Designing a minibinder against an ArpU family regulator

This site posed the problem of fitting one small protein to both helices and loops, and of covering nonpolar side chains while accommodating the charged groups and backbone atoms among them. The target was an ArpU family phage packaging/lysis transcriptional regulator from Lactobacillaceae, and the binder was a helical protein of 66 residues. All structures and outcomes here were computed by a predictive model rather than measured, and real binding may differ.

Target sequence: MTLIPEIDEQASRDNARSLLKQFRRLARMAGRPLIDVKSPTITDMPKAHPFGNGIEIKMTDIFDAQSEVDTILRAMALLNPESFWVLYYSYCTPEVLTGFEIADRLNVDNDKVVDYMKRKALLQFAEAYPNQTLLKFREY

Starting binder, which served as the first lead: MSPQERTDLMALMKDLLFAMIGLEDVAQEIAASGSGDAEEKLERLKEKYNDVARAYSAVDRFLREN

Predicted structure:
């Protein structure tokens, strides 16, 4: 008998998905460029700002976005290569890719294989994310 | 391409991506810096650029050999 409750895997995947859906917005708020691996260049990196004139975004919101992007990337770095790339193409590329486009980049047969890979990767990401923040535990 | 070769390439490409992220991070730190030590900043950028070059060479070598 364990002192740790069992993980609700679907709820944990849903938490991971909800967070990763914010990645592109957080990266833009943080002034961080989104990198397309198919066509990477050093010159694709934008400048960190300007904070526009009459700035509506608080400095604390920008720092929070930077911190969260770093935390997401650190957790993704812990994943095996297949899980890393399926999540990266799903949530982190400059353009939103279709399941077919992701399948093509991963050289897998179809988008159903991508869906399977993504479900596994989301749970692995939730487990890798610090302090068990994304894990949901079953209630008894 | 075999499943193992695909996995190995994915790992090398992941290394390249994180090297590129590291270069971007240093560039943003320098752009946000108000005080300049131009030599130190250039050396930090050069170090990260060399990391990218090494990771790119590893991908290139893998593709030539497989």

The first candidate had leucine in place of both Met13 and Glu24 in the binder's first helix, where they had touched target Trp85 and Pro33, respectively. It scored below the starting design. The leucines kept those contacts and Leu24 also reached target Ile35, but the binder shifted position. Neither replacement could be blamed individually.

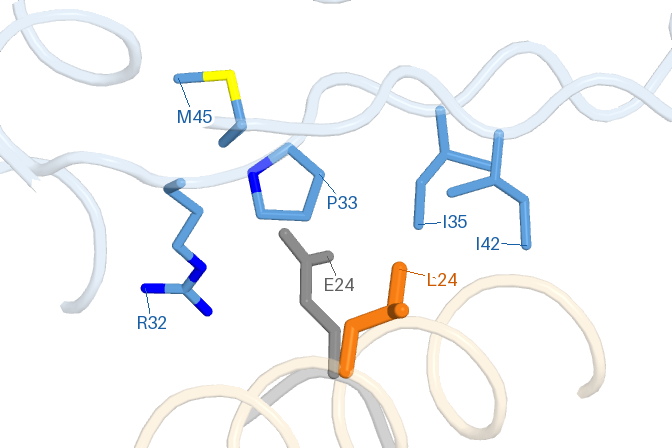
Leucine in place of Glu24 near target Pro33 and Ile35, with the old side chain gray, the new one orange and target residues blue. Throughout, dashed lines are the polar contacts of just the one model drawn; only those that persist from model to model count as bonds in the text.

Next came leucine in place of Ile21, which lay against target Leu73, and phenylalanine in place of Glu24, beside target Pro33. Computed binding went down. Phe24 covered target Pro33 and Ile35, while Leu21 left Leu73 for Ile35. Extra loop contact may not have made up for losing that hold on the target helix.

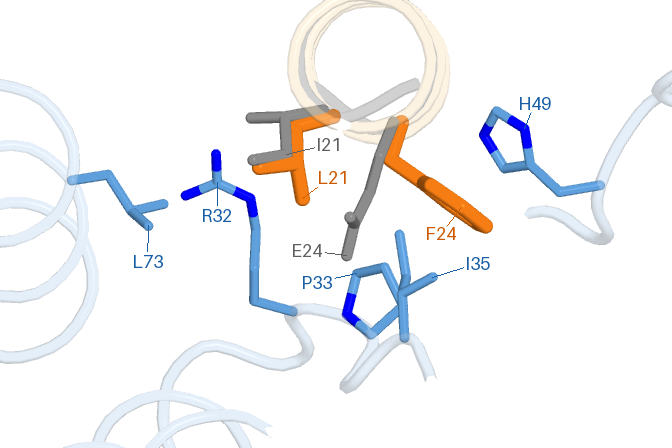
Leucine in place of Ile21 and phenylalanine in place of Glu24, overlaid near target Pro33, Ile35 and Leu73.

Tryptophan was then tried in place of Phe18, which rested on target Ala77 and Phe84. This was predicted to impair binding severely. The larger ring touched target Leu73 and Ala77 but lost Phe84, suggesting that it could not sit where the phenyl ring had.

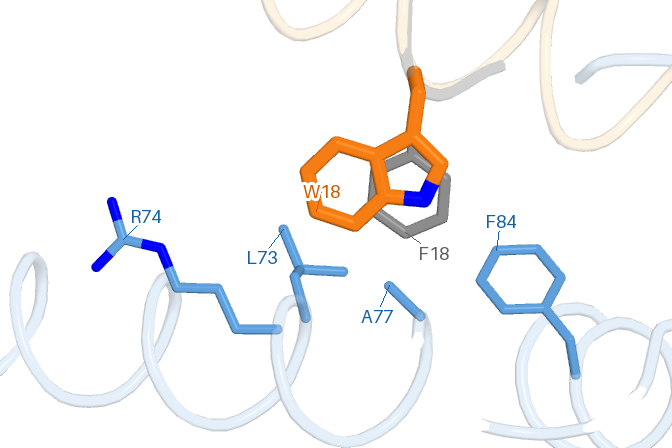
Tryptophan in place of Phe18, with target Leu73, Ala77 and Phe84.

Another candidate combined glutamate in place of Arg6, which grazed target Leu106 and Asn107, with serine in place of Phe18, the partner of target Ala77 and Phe84. It scored far below the current lead, and the binder could not be placed reliably. Losing the aromatic ring was a plausible cause, although the charge reversal may have contributed.

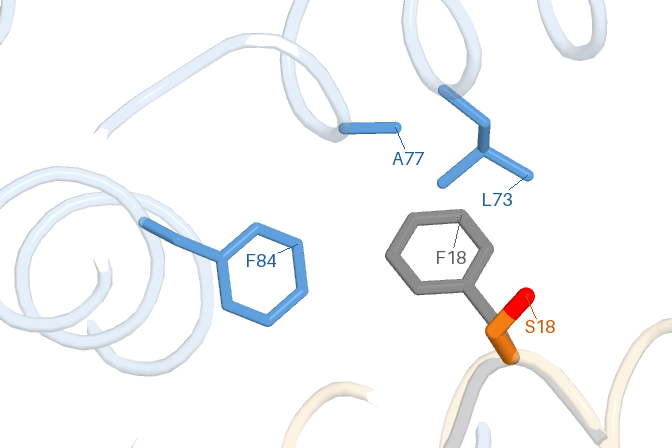
Serine in place of Phe18, superimposed on the earlier pose beside target Leu73, Ala77 and Phe84.

Tyrosine in place of Ala11 was paired with glutamate in place of Asp25. The alanine had touched target Pro81, and the aspartate had formed a salt bridge with target Arg32 near the similarly negative target Asp70. Computed binding fell. Both new residues kept the same partners, so the contacts did not explain the decline.

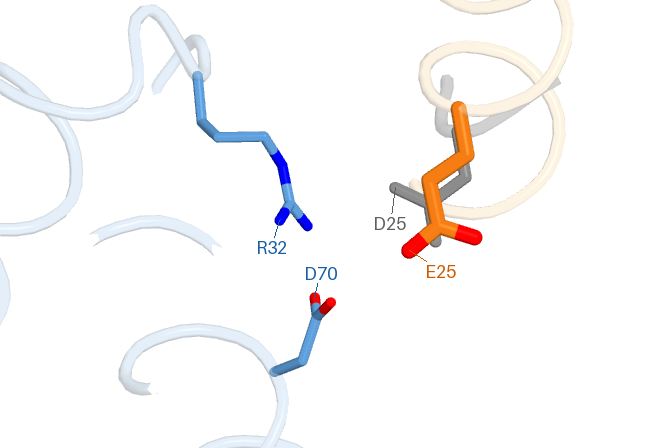
Glutamate in place of Asp25, with target Arg32 and Asp70.

The next candidate carried tryptophan in place of Met10 and aspartate in place of Glu24. Met10 had nestled among target Pro81, Glu82, Trp85 and Leu106, with a backbone hydrogen bond to Trp85, while Glu24 had met target Pro33. The pair scored below the current lead. All these contacts persisted, leaving the cause unclear.

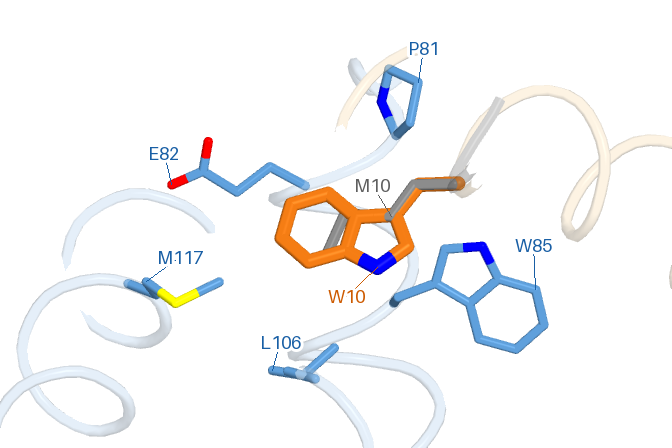
Tryptophan in place of Met10, among target Pro81, Glu82, Trp85 and Leu106.

Proline in place of Arg6, at the fringe of target Leu106 and Asn107, came with tyrosine in place of Gln28, which touched target Ala48 and hydrogen-bonded to the backbone of target Gly31. Computed binding dropped sharply, and no dependable arrangement emerged. Proline may have disturbed the helix, or tyrosine may have fitted the target loop poorly.

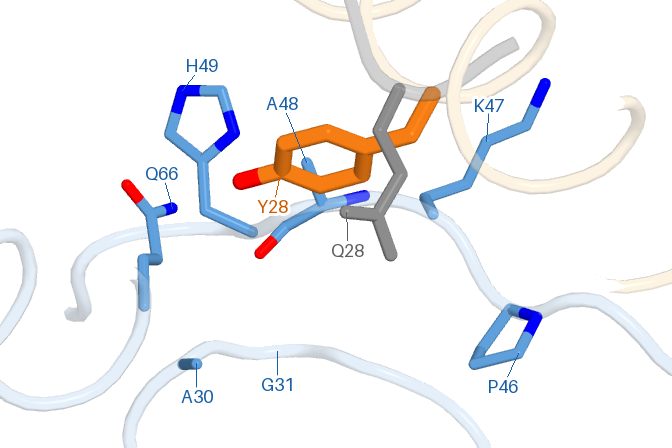
Tyrosine in place of Gln28, superimposed on the earlier pose near target Gly31, Pro46 and Ala48.

Isoleucine in place of Met10 was combined with tyrosine in place of Met20. The first methionine had contacted target Pro81, Glu82, Trp85 and Leu106, and the second target Ile35. This candidate scored far below the current lead and had no well-defined position on the target. A branched or bulky side chain may have fitted less readily than flexible methionine.

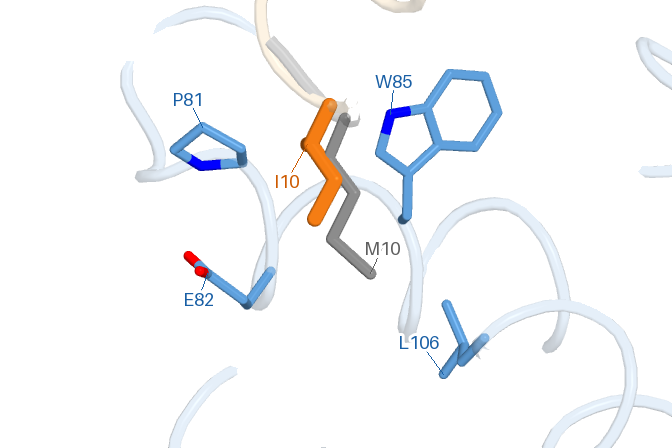
Isoleucine in place of Met10, superimposed on the earlier pose among target Pro81, Glu82, Trp85 and Leu106.

Aspartate was then tried in place of Met13, which leaned on target Trp85. Computed binding went up greatly, and this candidate became the current lead. Asp13 still touched Trp85, while binder Arg6, Ala31 and Leu42 gained contacts with target Asn107, Pro46 and Met45, respectively. Binder Leu17 and Glu24 drew away from target Val37 and Pro33, and Gln28 lost its hydrogen bond. The shorter, charged side chain may have let the binder settle differently, though no new contact of its own explained the gain.

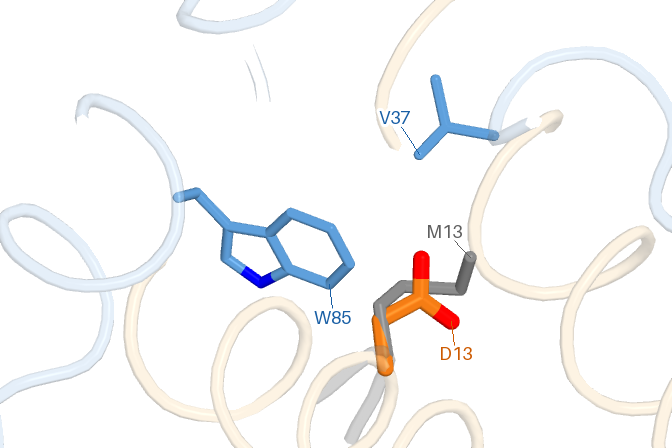
Aspartate in place of Met13, with target Val37 and Trp85.

With Asp13 carried forward, threonine was put in place of Arg6, which now rested against target Asn107. The replacement was predicted to impair binding greatly. Thr6 hardly reached Asn107, suggesting that length mattered here. Other contacts rearranged too: binder Asp13 gained a salt bridge with target Lys38, but binder Phe18, Met20 and Leu42 parted from target Leu73, Pro40 and Met45, respectively.

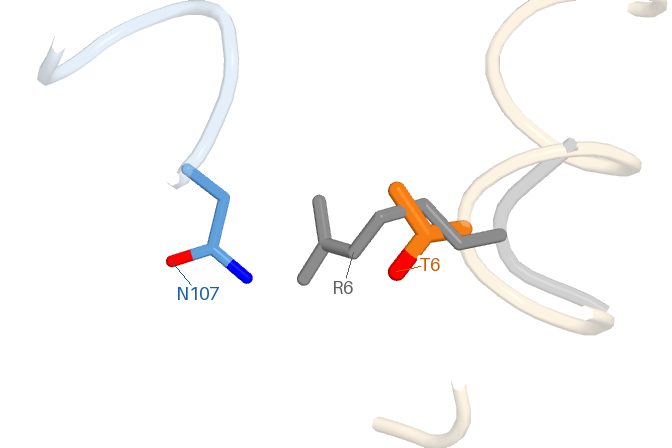
Threonine in place of Arg6, with target Asn107.

Arginine in place of Phe18 altered the residue covering target Leu73, Ala77 and Phe84. The candidate scored far below the current lead, with no trustworthy placement. That nonpolar patch probably offered little to offset the cost of burying a charge.

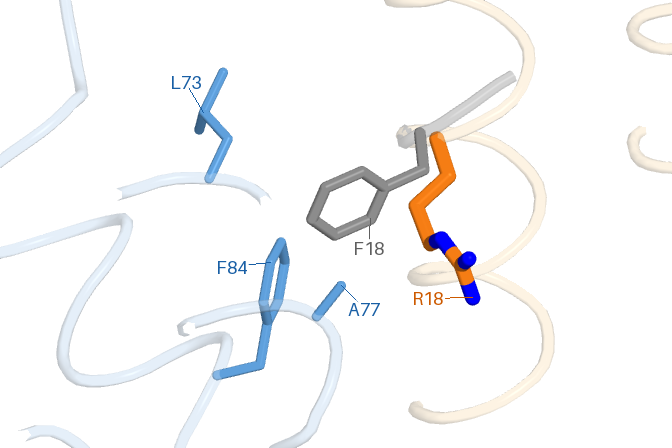
Arginine in place of Phe18, with target Leu73, Ala77 and Phe84.

Arginine was also tried in place of Met20, which lay against target Ile35 and Pro40. Computed binding fell steeply, and the model could not settle on a complex. These nonpolar loop residues were probably better matched by slender, uncharged methionine.

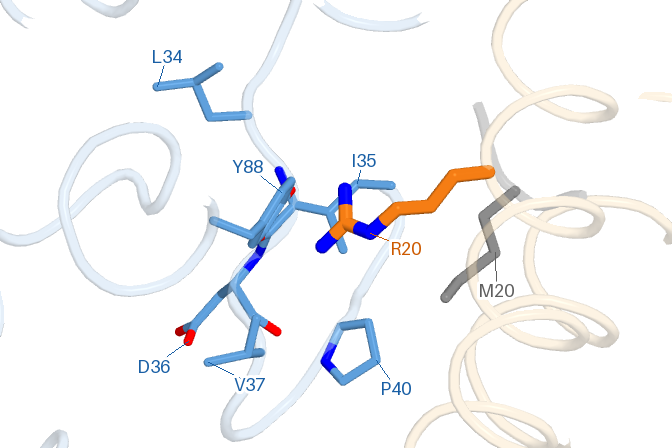
Arginine in place of Met20, superimposed on the earlier pose near target Ile35, Val37 and Pro40.

Lysine in place of Leu17 accompanied tyrosine in place of Phe18. The leucine had touched target Ile35, Phe84, Trp85 and Tyr88, and the phenylalanine target Leu73, Ala77 and Phe84. Together they were predicted to impair binding severely. Tyr18 kept its neighbors and added hydrogen bonds to the Leu73 and Ala77 backbone, while Lys17 hydrogen-bonded to Tyr88 but lost its other partners. The new bonds apparently could not compensate for bringing polar groups into a hydrophobic center.

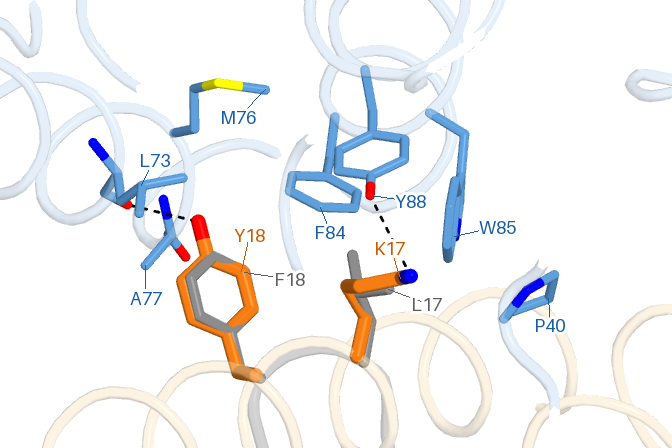
Lysine in place of Leu17 and tyrosine in place of Phe18, with target Leu73, Ala77, Phe84, Trp85 and Tyr88.

The next candidate had leucine in place of Glu24, which now only brushed target Pro33 and Ile35, and phenylalanine in place of Tyr56 on the second helix. The tyrosine had touched target Val37, Pro40 and Trp85 and hydrogen-bonded to the Val37 backbone. The pair scored above the current lead, and both replacements were kept alongside Asp13.

Leu24 covered target Pro33, Ile35 and Pro46, while Phe56 retained the ring contacts without the hydrogen bond. Binder Gln28 and Lys46 gained hydrogen bonds to the backbone of target Gly31 and Thr43, and binder Leu45 met target Met45, although binder Ala31 left Pro46. A closer fit to the loop was a likely reason, but neither replacement could be credited alone, and Leu24 had earlier appeared in a lower-scoring candidate with Leu13.

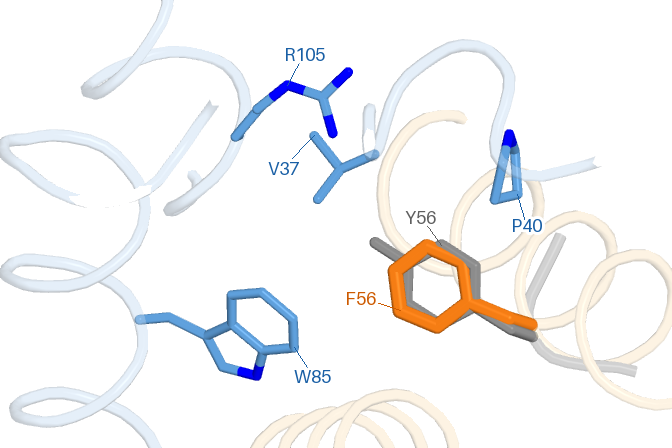
Phenylalanine in place of Tyr56, with target Val37, Pro40 and Trp85.

Valine in place of Lys14 came next, together with glutamine in place of Asp25. The lysine had lain against target Ala77, Phe84 and Trp85 and hydrogen-bonded to the backbone of target Ala77 and Leu79, while the aspartate had formed its salt bridge with target Arg32. The candidate scored far below the current lead, and its position on the target was uncertain. A valine side chain could not supply those hydrogen bonds, nor neutral glutamine the salt bridge, so either loss may have contributed.

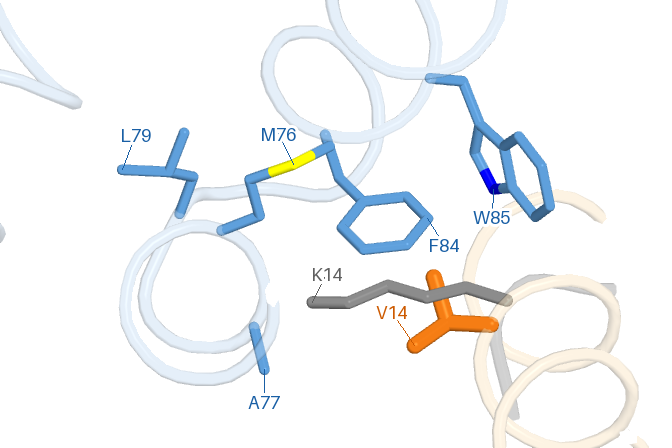
Valine in place of Lys14, with target Ala77, Leu79, Phe84 and Trp85.

Alanine in place of Lys46 was then paired with asparagine in place of Arg64, both on the second helix. The lysine had lain along target Ile42 and Met45 and hydrogen-bonded to the backbone of target Thr43, while the arginine had sat near the like charge of target Arg105. Computed binding went down sharply. Neither new residue held a consistent contact, and binder Asp60 lost its salt bridge with Arg105. Either the lost loop contacts or the broken bridge could have mattered.

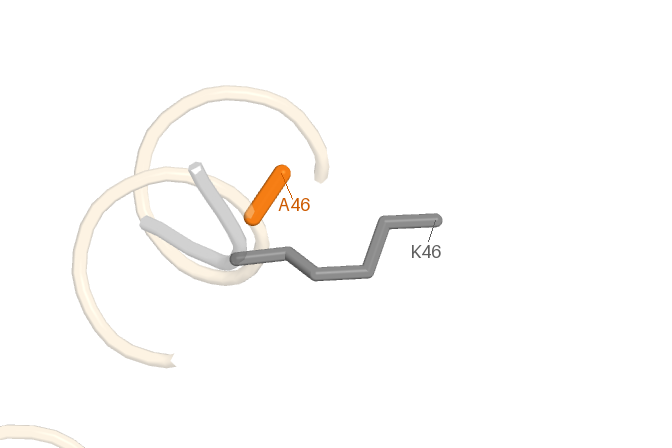
Alanine in place of Lys46, with the old binder overlaid on the new pose and no target residue close enough to draw.

Another candidate combined tryptophan in place of Phe18, which covered target Leu73, Ala77 and Phe84, with aspartate in place of Phe56, which touched target Val37, Pro40 and Trp85. It scored far below the current lead. Trp18 again missed Phe84, Asp56 found no lasting partner, and binder Thr7 lost its hydrogen bond to target Glu82. Tryptophan had already been costly alone, so the aspartate's share was uncertain.

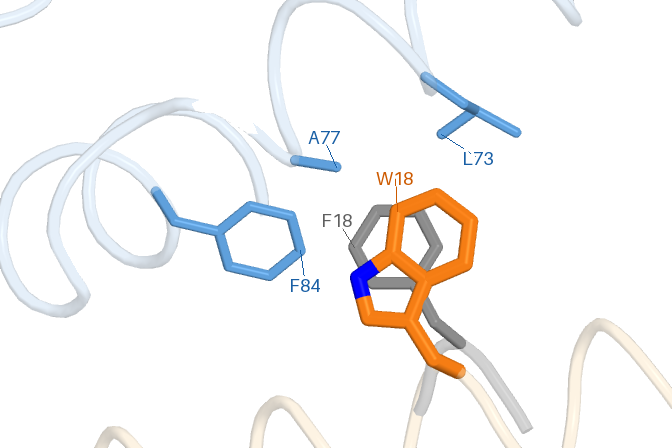
Tryptophan in place of Phe18, beside target Leu73, Ala77 and Phe84.

Glutamate was tried in place of Arg64, reversing the positive charge near target Arg105. This was predicted to impair binding greatly. Glu64 formed no stable contact, the binder shifted, and its Thr7, Ala11 and Leu42 lost their interactions with target Glu82, Pro81 and Met45. Simple charge pairing did not explain the result, though the arginine may have influenced the binder's position indirectly.

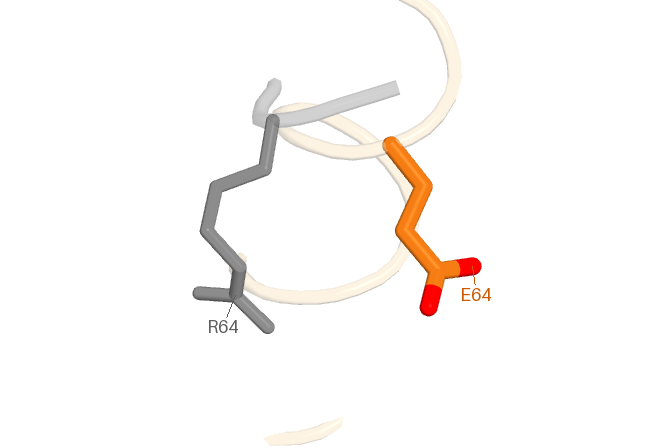
Glutamate in place of Arg64, with the old binder overlaid on the new pose and no target residue close enough to draw.

The best design overall had aspartate in place of Met13, leucine in place of Glu24 and phenylalanine in place of Tyr56. It scored far above the start, and its interface was predicted with confidence.

Final binder: MSPQERTDLMALDKDLLFAMIGLLDVAQEIAASGSGDAEEKLERLKEKYNDVARAFSAVDRFLREN

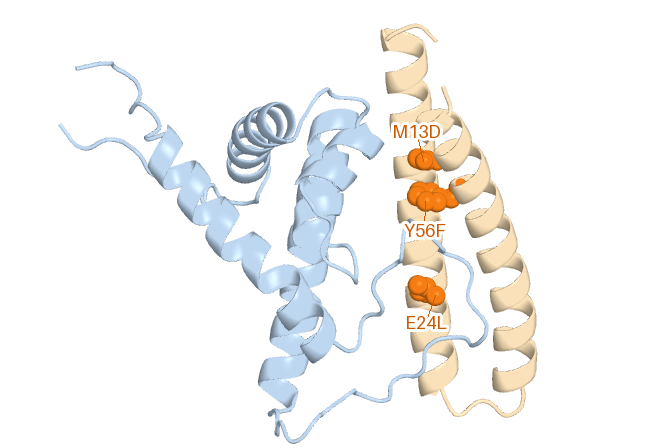
The whole final complex, with the target pale blue, the binder pale orange and the side chains that differ from the start as orange spheres.

The predictions favored a nonpolar center on the binder's first helix: Leu17 against target Ile35, Phe84, Trp85 and Tyr88, Phe18 against target Leu73, Ala77 and Phe84, and binder Met10, Met20 and Ile21 around them. Every candidate that replaced Phe18 scored far lower. The clearest gain came from a short, acidic residue at binder position 13, and a further gain from nonpolar Leu24 and Phe56 together against the target loop.

Around that center, the favored design kept a long arginine at position 6, hydrogen bonds from Lys14, Gln28 and Lys46 to the target backbone, and salt bridges from Asp25 and Asp60 to target Arg32 and Arg105, although most of these were not tested singly. The predictions argued against putting charges or larger rings in the hydrophobic center, trading nonpolar contact for hydrogen bonds there, and replacing binder Arg64 merely because it lay near a like charge.